Minibinder variants against an HTH hxlR-type domain-containing protein from Bacteroidota

The starting design was a 69-residue, three-helix minibinder that laid its first helix across a largely helical surface of the target, an HTH hxlR-type domain-containing protein from Bacteroidota (possibly one domain of a longer chain). All structures and binding outcomes here were predicted, and none was measured.

Target sequence: MQNFHHNAVCPVRDILSHLSSKWAMLILITLDANQTMRFSDIQKSIGDISQRMLTVSLRALEADGLVNRKVYPEVPPRVEYCLTERGDSLIPCIQGLVNWALTHMPQILEERKGREFL

Starting binder: SPDDYPGTEAFDNLFEIIATYRLLQMLKRGGSVSKEEVRELARVIAKFFKVSEARAERALFEILRRAQQ

The two are predicted to dock like this:
Amino acid sequence: MQNFHHNAVCPVRDILSHLSSKWAMLILITLDANQTMRFSDIQKSIGDISQRMLTVSLRALEADGLVNRKVYPEVPPRVEYCLTERGDSLIPCIQGLVNWALTHMPQILEERKGREFL
Amino acid sequence: SPDDYPGTEAFDNLFEIIATYRLLQMLKRGGSVSKEEVRELARVIAKFFKVSEARAERALFEILRRAQQ
């Protein structure tokens, strides 16, 4: 008997689901480039994300321990976001996937053309 | 149909992720990104995602503009 009920709650799949979310990935790479940002700065940098979607995405990233929300007790309070150590550790993986894609895509596409002519 | 291809949304997402990551990396390294650098990136990305180079280039310049605000 397979352990399907154990695989139904797979932490790796849950965390990797962020990789299929355009918004989650853009938030991570944006924070990596800018270290610390306010909500409005993130929204402006990404551009096409709604306030609602940015809120949902940041909460999901916080819940998985990839992003910290920091509240500074100024008047008015200042709220900023940054990567956690776990979030920082994910950036090289993203970098590797991007570099792999850029390295291999031209040849993959060229080989696809050759097969289409047969 | 092209819409039946599994992961079509994932490929569109990958386009924007690759584009944003590379442009932010270039800005971080050199403080600016040349038109030729944008065009070269657009050529590579456009071929993989089956979009025109012009469309890819426009998307890249828009991403770049937002990042420099």
């Amino acid at each position: 008997m397979q352990n399907f009920h154990h695989n139904a709650v797979c932490p790796v799949r849950d965390i990797l689901s962020h990789l299929s979310s355009k918004w989650a990935m853009l938030i991570l790479i944006t924070l990596d480039a800018n270290q610390t940002m306010r909500f409005s700065d993130i929204q402006k940098s990404i551009g096409d994300i709604s306030q609602r979607m940015l809120t949902v995405s940041l909460r999901a990233l916080e819940a998985d321990g990839l992003v910290n929300r920091k509240v500074y007790p100024e008047v008015p309070p200042r709220v900023e976001y940054c990567l956690t150590e776990r979030g920082d550790s994910l950036i090289p993986c993203i970098q590797g996937l991007v570099n792999w894609a850029l390295t291999h895509m031209p040849q993959i596409l060229e080989e696809r053309k050759g097969r289409e002519f047969l | 149909s092209p819409d039946d291809y599994p992961g079509t949304e994932a490929f569109d997402n990958l386009f924007e992720i690759i584009a944003t990551y590379r442009l932010l990396q270039m800005l971080k390294r050199g403080g600016s990104v040349s038109k030729e650098e944008v065009r070269e990136l657009a050529r590579v990305i456009a071929k993989f995602f089956k979009v025109s180079e012009a469309r890819a280039e426009r998307a890249l310049f828009e991403i770049l503009r937002r990042a420099q605000q």

Along binder helix 1, Asn13 touched target Lys22, and Glu16 formed a salt bridge with that lysine while resting on target Leu26. Binder Ile17, Thr20 and Leu24 covered target Met25, Leu26, Ile29 and Ala33. Binder Tyr21 lay against target Ile29 and Val98 and hydrogen-bonded to Gln95, while binder Ile18 and Arg22 extended the contact over target Val98 and Leu102. From helix 2, Phe48 reached target Met105 and Leu109. From helix 3, Arg66 lay along target Ser45, Ile46 and Gly47, hydrogen-bonding to the Ile46 backbone, and the binder's terminal Gln69 touched target Lys44.

Mutations always refer to the binder. Each mutant was built on the best design so far and compared with it.

Asn13Tyr + Glu16Trp + Ile18Met was predicted to destabilize the complex. The mutant could not be placed reliably on the target, so its contacts were unknown. Tryptophan could not have kept the salt bridge to target Lys22, and two aromatic rings beside that lysine may have crowded it.

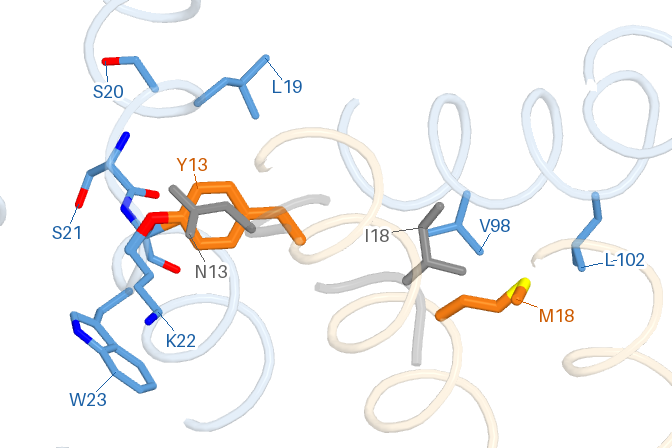
Asn13Tyr and Ile18Met near target Lys22, Trp23, Val98 and Leu102, with old side chains in gray, new ones in orange and target residues in blue. These views use one predicted model apiece and draw its polar contacts as dashes; the text counts only contacts that most of the models share.

Predicted affinity fell with Asn13Tyr + Phe48Met + Arg66Met. Again no dependable binding arrangement emerged. Methionine lacks the hydrogen-bond donors that arginine offered the backbone of target Ile46, which was one plausible cost among the three changes.

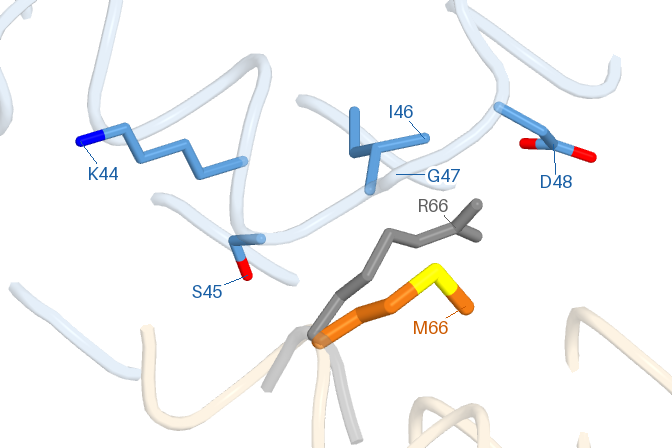
Arg66Met beside the target stretch from Lys44 to Asp48.

Phe11Glu + Ile18Val was predicted to be harmless, but brought no gain and was not kept. Neither side chain at binder position 11 made a lasting contact with the target. Valine, one carbon smaller than isoleucine and similarly branched, still reached target Val98 and Leu102.

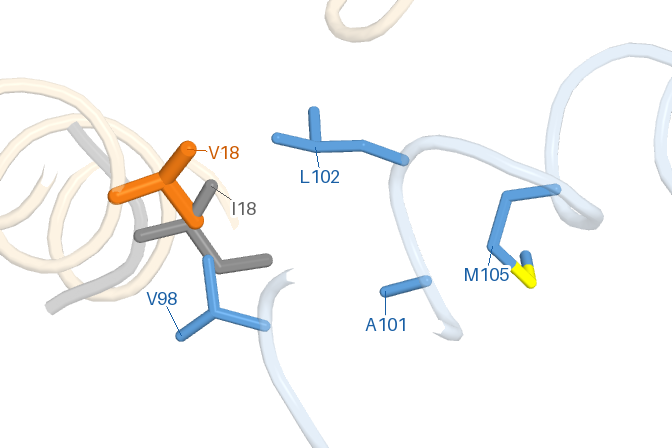
Ile18Val among target Val98, Ala101, Leu102 and Met105.

Tyr21His + Leu24Gln was expected to reduce affinity. Both original side chains had leaned on target Ile29, with the tyrosine also covering Val98 and the leucine Ala33. The mutant's placement was uncertain, but more polar side chains probably suited this greasy patch poorly.

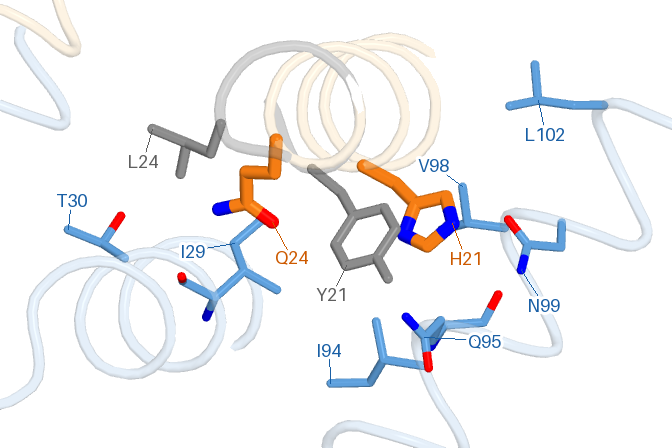
Tyr21His and Leu24Gln, overlaid on the earlier design's pose, near target Ile29, Gln95 and Val98.

Asn13Tyr + Tyr21Phe left predicted affinity about level, and the starting design stayed in place. Binder Tyr13 touched target Ser21 as well as Lys22. Phe21 gave up the hydrogen bond to target Gln95 but kept the ring's packing and added target Ile91, suggesting that the hydroxyl was dispensable.

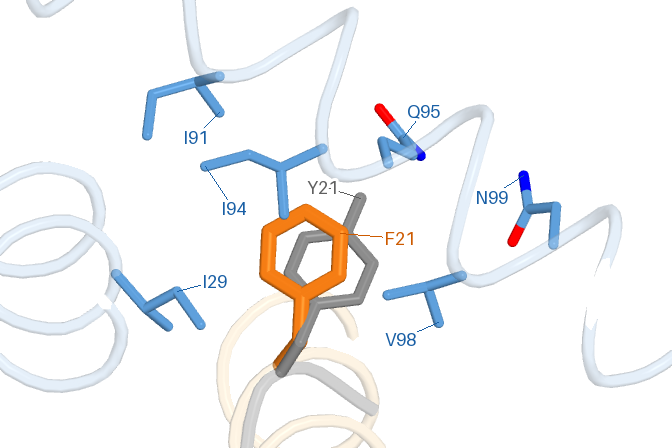
Tyr21Phe among target Ile29, Ile91, Ile94, Gln95 and Val98.

Phe11Glu + Arg29Asn + Phe48Ala was predicted to boost binding greatly, and became the best design so far. Binder Glu11 now formed a salt bridge with target Arg112, while position 29 stayed out of the interface. Where Phe48 had met target Met105 and Leu109, Ala48 sat against Leu102 and Pro106. Binder Lys50 gained contact with target Leu109 and binder Gln25 hydrogen-bonded to target Asp32, although binder Arg22 left target Leu102. Removing the bulky ring at position 48 may have let helix 2 settle differently and brought Glu11 within reach of a partner it had lacked in the Phe11Glu + Ile18Val mutant. None of the three mutations was tested alone, however.

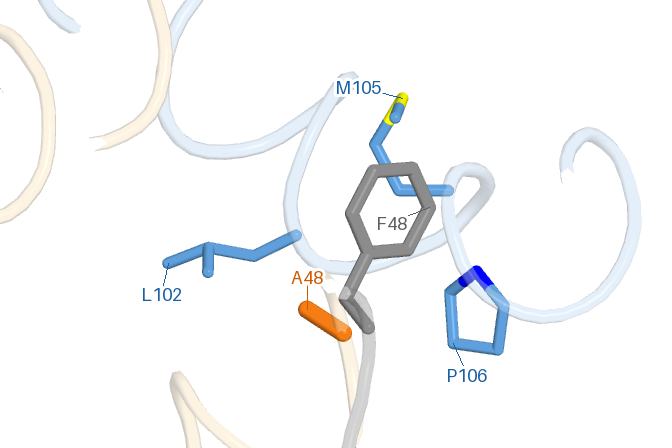
Phe48Ala near target Leu102, Met105 and Pro106, with the old binder overlaid on the new pose.

With Tyr21Phe + Val44Glu, predicted affinity rose, and both mutations were carried forward. Phe21 added target Ile91 and Ile94 to the ring's neighbors, and binder Glu44 rested on target Leu102, which valine had only grazed. Binder Arg22 also reached target Val98, and Arg66 gained a hydrogen bond to the backbone of target Ser45. Fuller packing at either mutated site could have explained the gain.

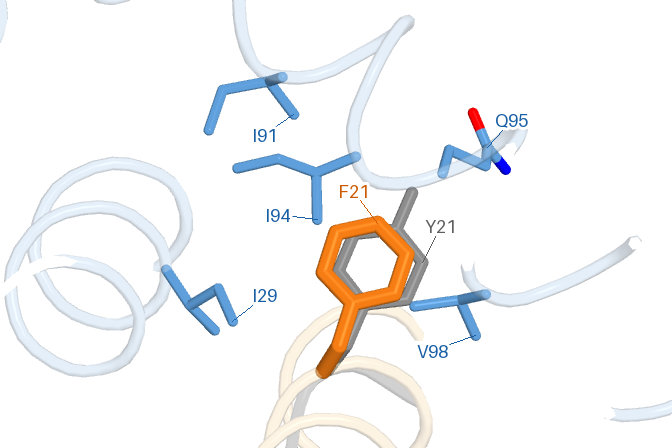
Tyr21Phe with target Ile29, Ile91, Ile94, Gln95 and Val98 around it.

Glu44Phe + Arg66Trp was predicted to diminish binding. Binder Phe44 still touched target Leu102. Trp66 spread over target Ser45 through Asp48 but made neither of arginine's backbone hydrogen bonds, so covering this stretch was perhaps no substitute for bonding to it. Binder Arg22 and Lys28 also lost their packing against target Val98 and Asp32, respectively.

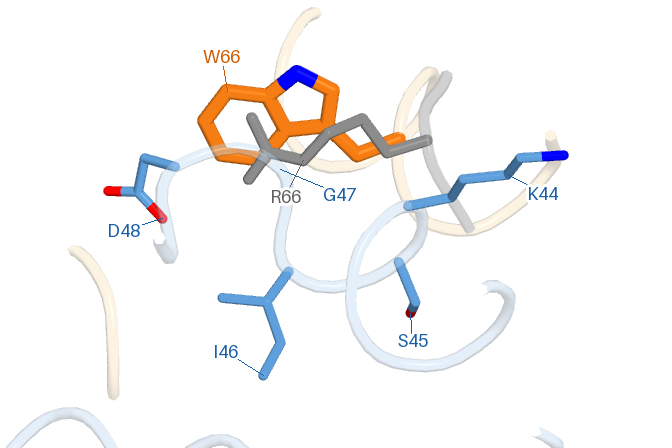
Arg66Trp alongside target Ser45, Ile46, Gly47 and Asp48.

Glu16Gln + Thr20Ala + Phe21Tyr made little difference to predicted affinity and was not adopted. Gln16 traded the salt bridge with target Lys22 for a hydrogen bond, and removed a negative charge close to target Asp48. Ala20 only brushed target Leu26 and Ile29, Tyr21 lost target Ile91 and Ile94, and binder Leu24 left target Ala33. New contacts from binder Leu14 to target Ala101 and binder Phe49 to target Met105 may have offset these losses.

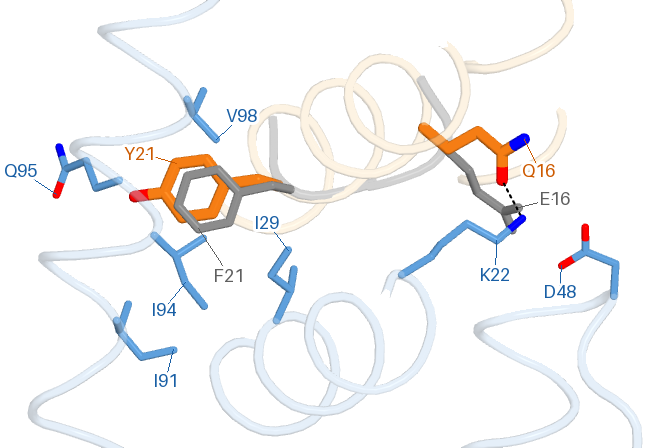
Phe21Tyr and Glu16Gln with target Lys22, Ile29, Asp48, Gln95 and Val98.

Thr20Ser + Phe21Tyr + Lys50Leu was predicted to be harmful. Serine, lacking threonine's methyl group, scarcely reached target Leu26, and Tyr21 again lost target Ile91 and Ile94. Leu50 stayed on target Leu109 and removed a positive charge near target Lys113, but binder Arg66 lost its bond to the backbone of target Ser45. Several small losses probably added up.

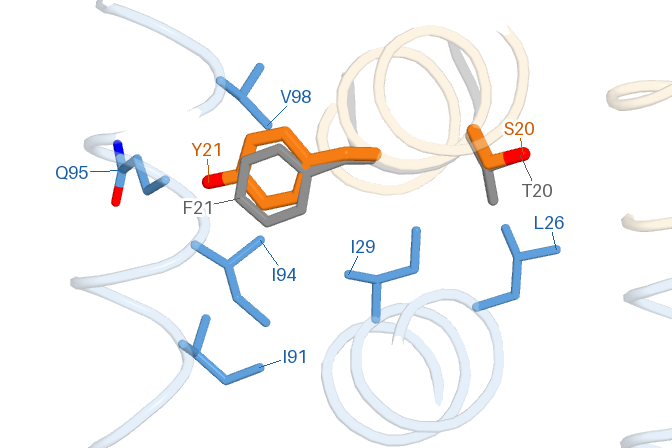
Phe21Tyr and Thr20Ser near target Leu26, Ile29, Ile91 and Ile94.

Ile18Tyr + Thr20Ile sent predicted affinity down sharply. Binder Ile18 had fitted against target Val98 and Leu102, and Thr20 against target Leu26. A tyrosine may have been too large for the first site, but with no trustworthy model of the bound mutant, contacts could not confirm this.

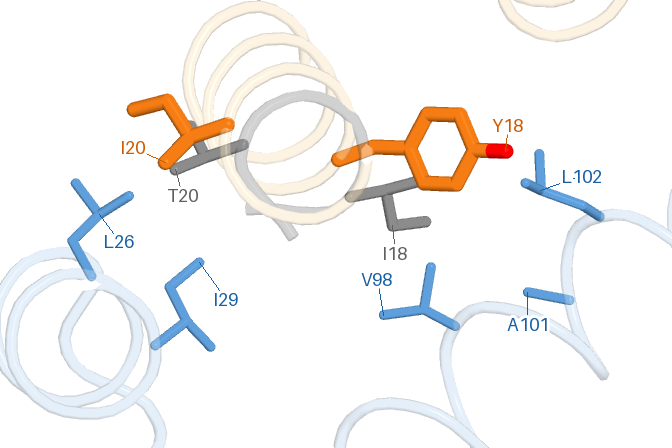
Ile18Tyr and Thr20Ile beside target Leu26, Ile29, Val98 and Leu102.

Gln25Asn + Lys28His + Arg66Leu was predicted to destabilize the complex severely. Binder position 25 remained at the fringe of target Gln95. His28 lost the lysine's salt bridge to target Asp32 and only skimmed Ala33, while Leu66 touched just target Gly47 and made no backbone hydrogen bonds. Losing two polar anchors together was the likely cause.

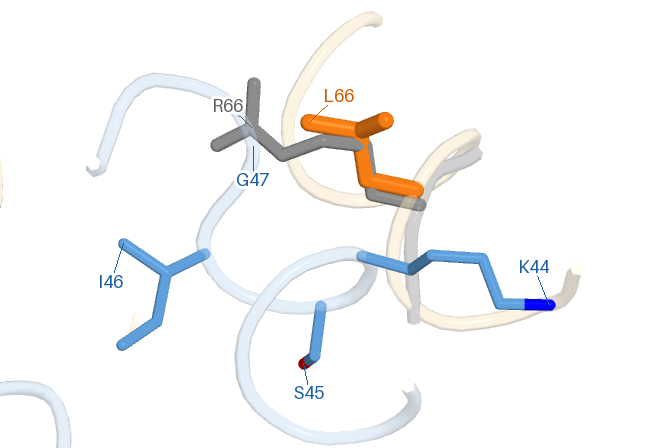
Arg66Leu next to target Lys44, Ser45, Ile46 and Gly47.

Phe21Met + Lys47Met + Arg66Leu was expected to reduce affinity greatly. Met21 kept the ring's partners except target Ile91, and binder Met47 stayed on target Pro106. Leu66 again forfeited the bonds to the backbone of target Ser45 and Ile46, and binder Lys28 slipped off target Asp32. The shared Arg66Leu was a suspect in both steep declines, though losing the flat ring at position 21 may also have mattered here.

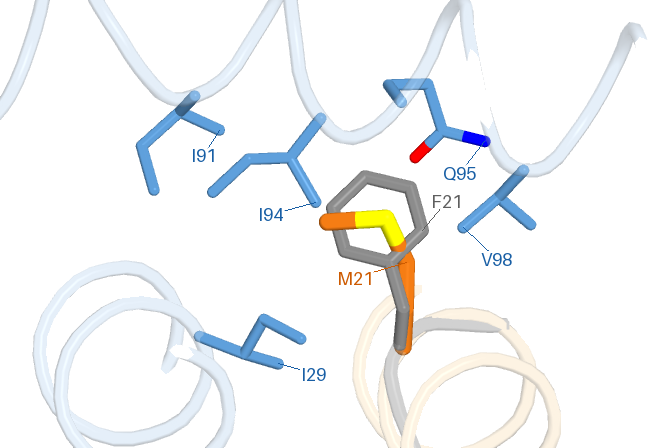
Phe21Met amid target Ile29, Ile91, Ile94, Gln95 and Val98.

Asp12Tyr + Ile18Val was predicted to stabilize the complex, and this mutant became the best design so far. Binder Asp12 had made no lasting contact, whereas Tyr12 lightly touched target Lys22 and Asp48. Val18 retained target Val98 and Leu102. Nearby, binder Glu11 gained packing on target Leu109, Asn13 a hydrogen bond to target Lys22, and Leu14 a contact with target Ala101. Removing a negative charge near target Asp48, or trimming position 18, may have helped helix 1 seat itself. Ile18Val had earlier been part of a neutral mutant, but in a different background, so the credit could not be divided.

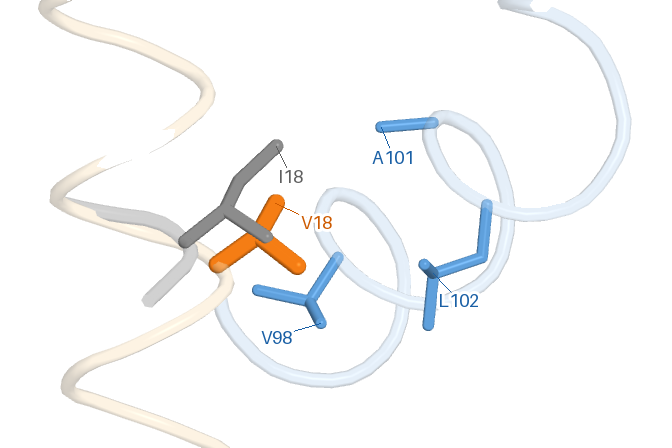
Ile18Val facing target Val98, Ala101 and Leu102.

Phe21Tyr + Asn29Glu was predicted to be neutral and was not retained. Tyr21 held on to target Ile29, Gln95 and Val98 but not Ile94, and binder position 29 still had no partner. Binder Leu24 and Lys28 lost packing against target Ile29 and Asp32, respectively, at no evident cost. Either aromatic ring appeared acceptable at position 21.

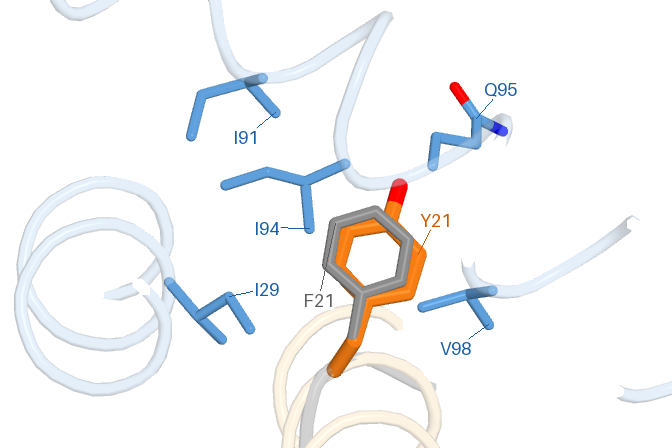
Phe21Tyr surrounded by target Ile29, Ile91, Ile94, Gln95 and Val98.

For Leu14Trp + Thr20Phe + Lys28Trp, predicted affinity fell steeply. Trp14 met target Met25 and Leu97 instead of Ala101 and Met105, and Phe20 reached beyond target Leu26 to Ser45 and Ile46. Trp28 touched target Gln35, giving up the salt bridge to Asp32. Binder Leu24 and Phe49 also came away from target Ile29 and Met105, respectively, suggesting that the large rings disturbed the existing fit.

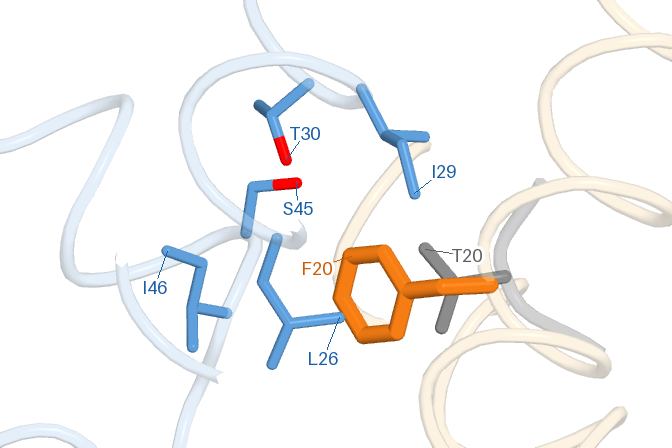
Thr20Phe near target Leu26, Ile29, Ser45 and Ile46.

Glu16Leu + Leu24Tyr + Ala48Asp was predicted to be very harmful. Leu16 kept target Leu26 but had no polar link to Lys22, unlike glutamate or the glutamine tolerated earlier. Binder Asp48 put a charge against the nonpolar target Leu102 and Pro106, where shedding its water would be costly. These changes probably outweighed any benefit from Tyr24, which kept target Ile29 and Ala33 and hydrogen-bonded to Ser45, although its bulk could also have hurt.

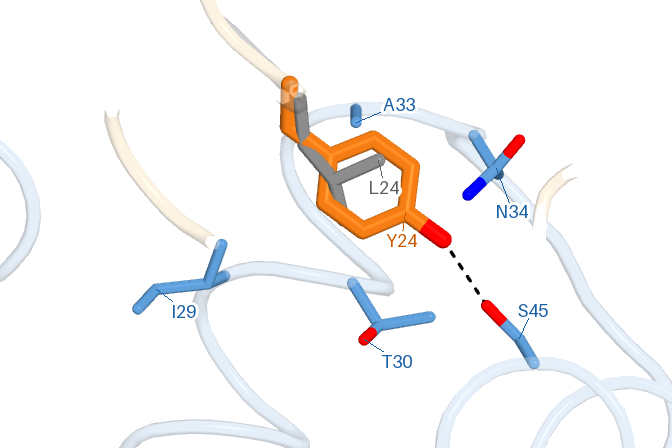
Leu24Tyr with target Ile29, Thr30, Ala33 and Ser45.

Phe21Ile + Leu24Ile was predicted to diminish binding substantially. Binder Ile21 lost target Ile94 and Gln95, and Ile24 lost target Ala33. Farther along the helix, Asn13 parted from target Lys22 and Glu16 from target Leu26, and a new salt bridge from binder Arg66 to target Asp48 did not compensate. Both replacements were hydrophobic, so shape was the likely problem, as isoleucine carries its bulk close to the backbone.

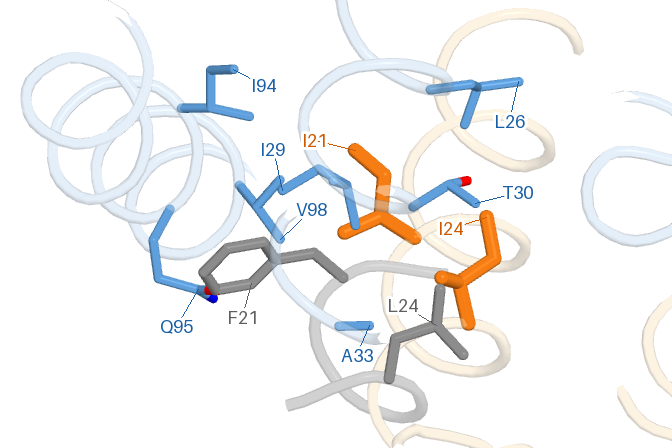
Phe21Ile and Leu24Ile near target Ile29, Ala33, Ile94, Gln95 and Val98.

Tyr12Leu + Leu24Ile + Arg66Lys brought a large fall in predicted affinity. Leu12 lost the tyrosine's faint contacts, while Ile24 this time kept both target Ile29 and Ala33. Lys66 preserved the positive charge but touched only target Gly47, with no bonds to the backbone of Ser45 or Ile46. This suggested that arginine's broad, hydrogen-bonding guanidinium group mattered more than its charge, though the other mutations may have contributed.

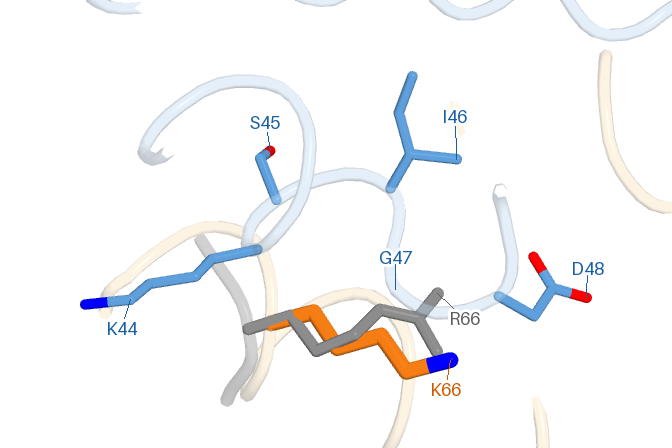
Arg66Lys along target Lys44, Ser45, Ile46, Gly47 and Asp48.

The best design overall was the one obtained with Asp12Tyr + Ile18Val. It differed from the start by Phe11Glu + Asp12Tyr + Ile18Val + Tyr21Phe + Arg29Asn + Val44Glu + Phe48Ala, had a confidently modelled interface, and was predicted to bind far better.

Final binder: SPDDYPGTEAEYNLFEIVATFRLLQMLKNGGSVSKEEVRELAREIAKAFKVSEARAERALFEILRRAQQ

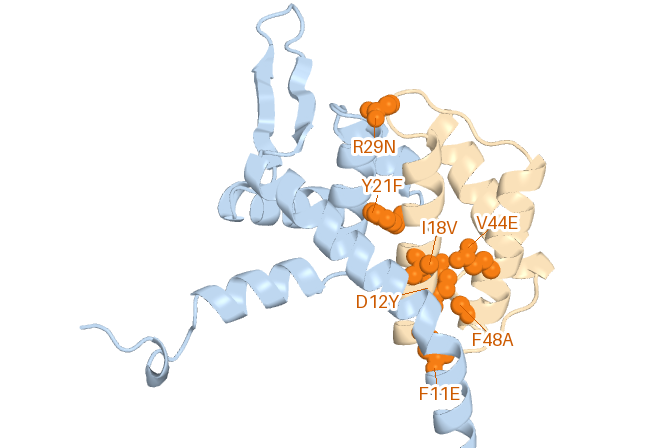
The whole final complex, with the target in pale blue, the binder in pale orange and side chains that differ from the start as orange spheres.

On this target, the predictions favored a helix of closely fitting side chains across the nonpolar center. That meant phenylalanine or tyrosine at binder position 21 against target Ile29, Gln95 and Val98, leucine at 24 against target Ile29 and Ala33, valine or isoleucine at 18 against target Val98 and Leu102, and a modest side chain such as threonine at 20 against target Leu26. The better designs also had a small, uncharged alanine at binder position 48 against target Leu102 and Pro106.

Around that center, they favored polar anchors. Chief among these was binder Arg66 on the backbone of target Ser45 and Ile46, since every mutant replacing it had lower predicted affinity. The others were binder Glu11 with target Arg112, binder Lys28 with target Asp32, and glutamate or glutamine at binder position 16 with target Lys22. Because mutations came in groups, individual penalties remained inferences, but the predictions argued against large rings at binder positions 14, 18, 20 and 28, nonaromatic side chains or histidine at 21, isoleucine or glutamine at 24, a negative charge at 48, and exchanging Arg66 even for lysine.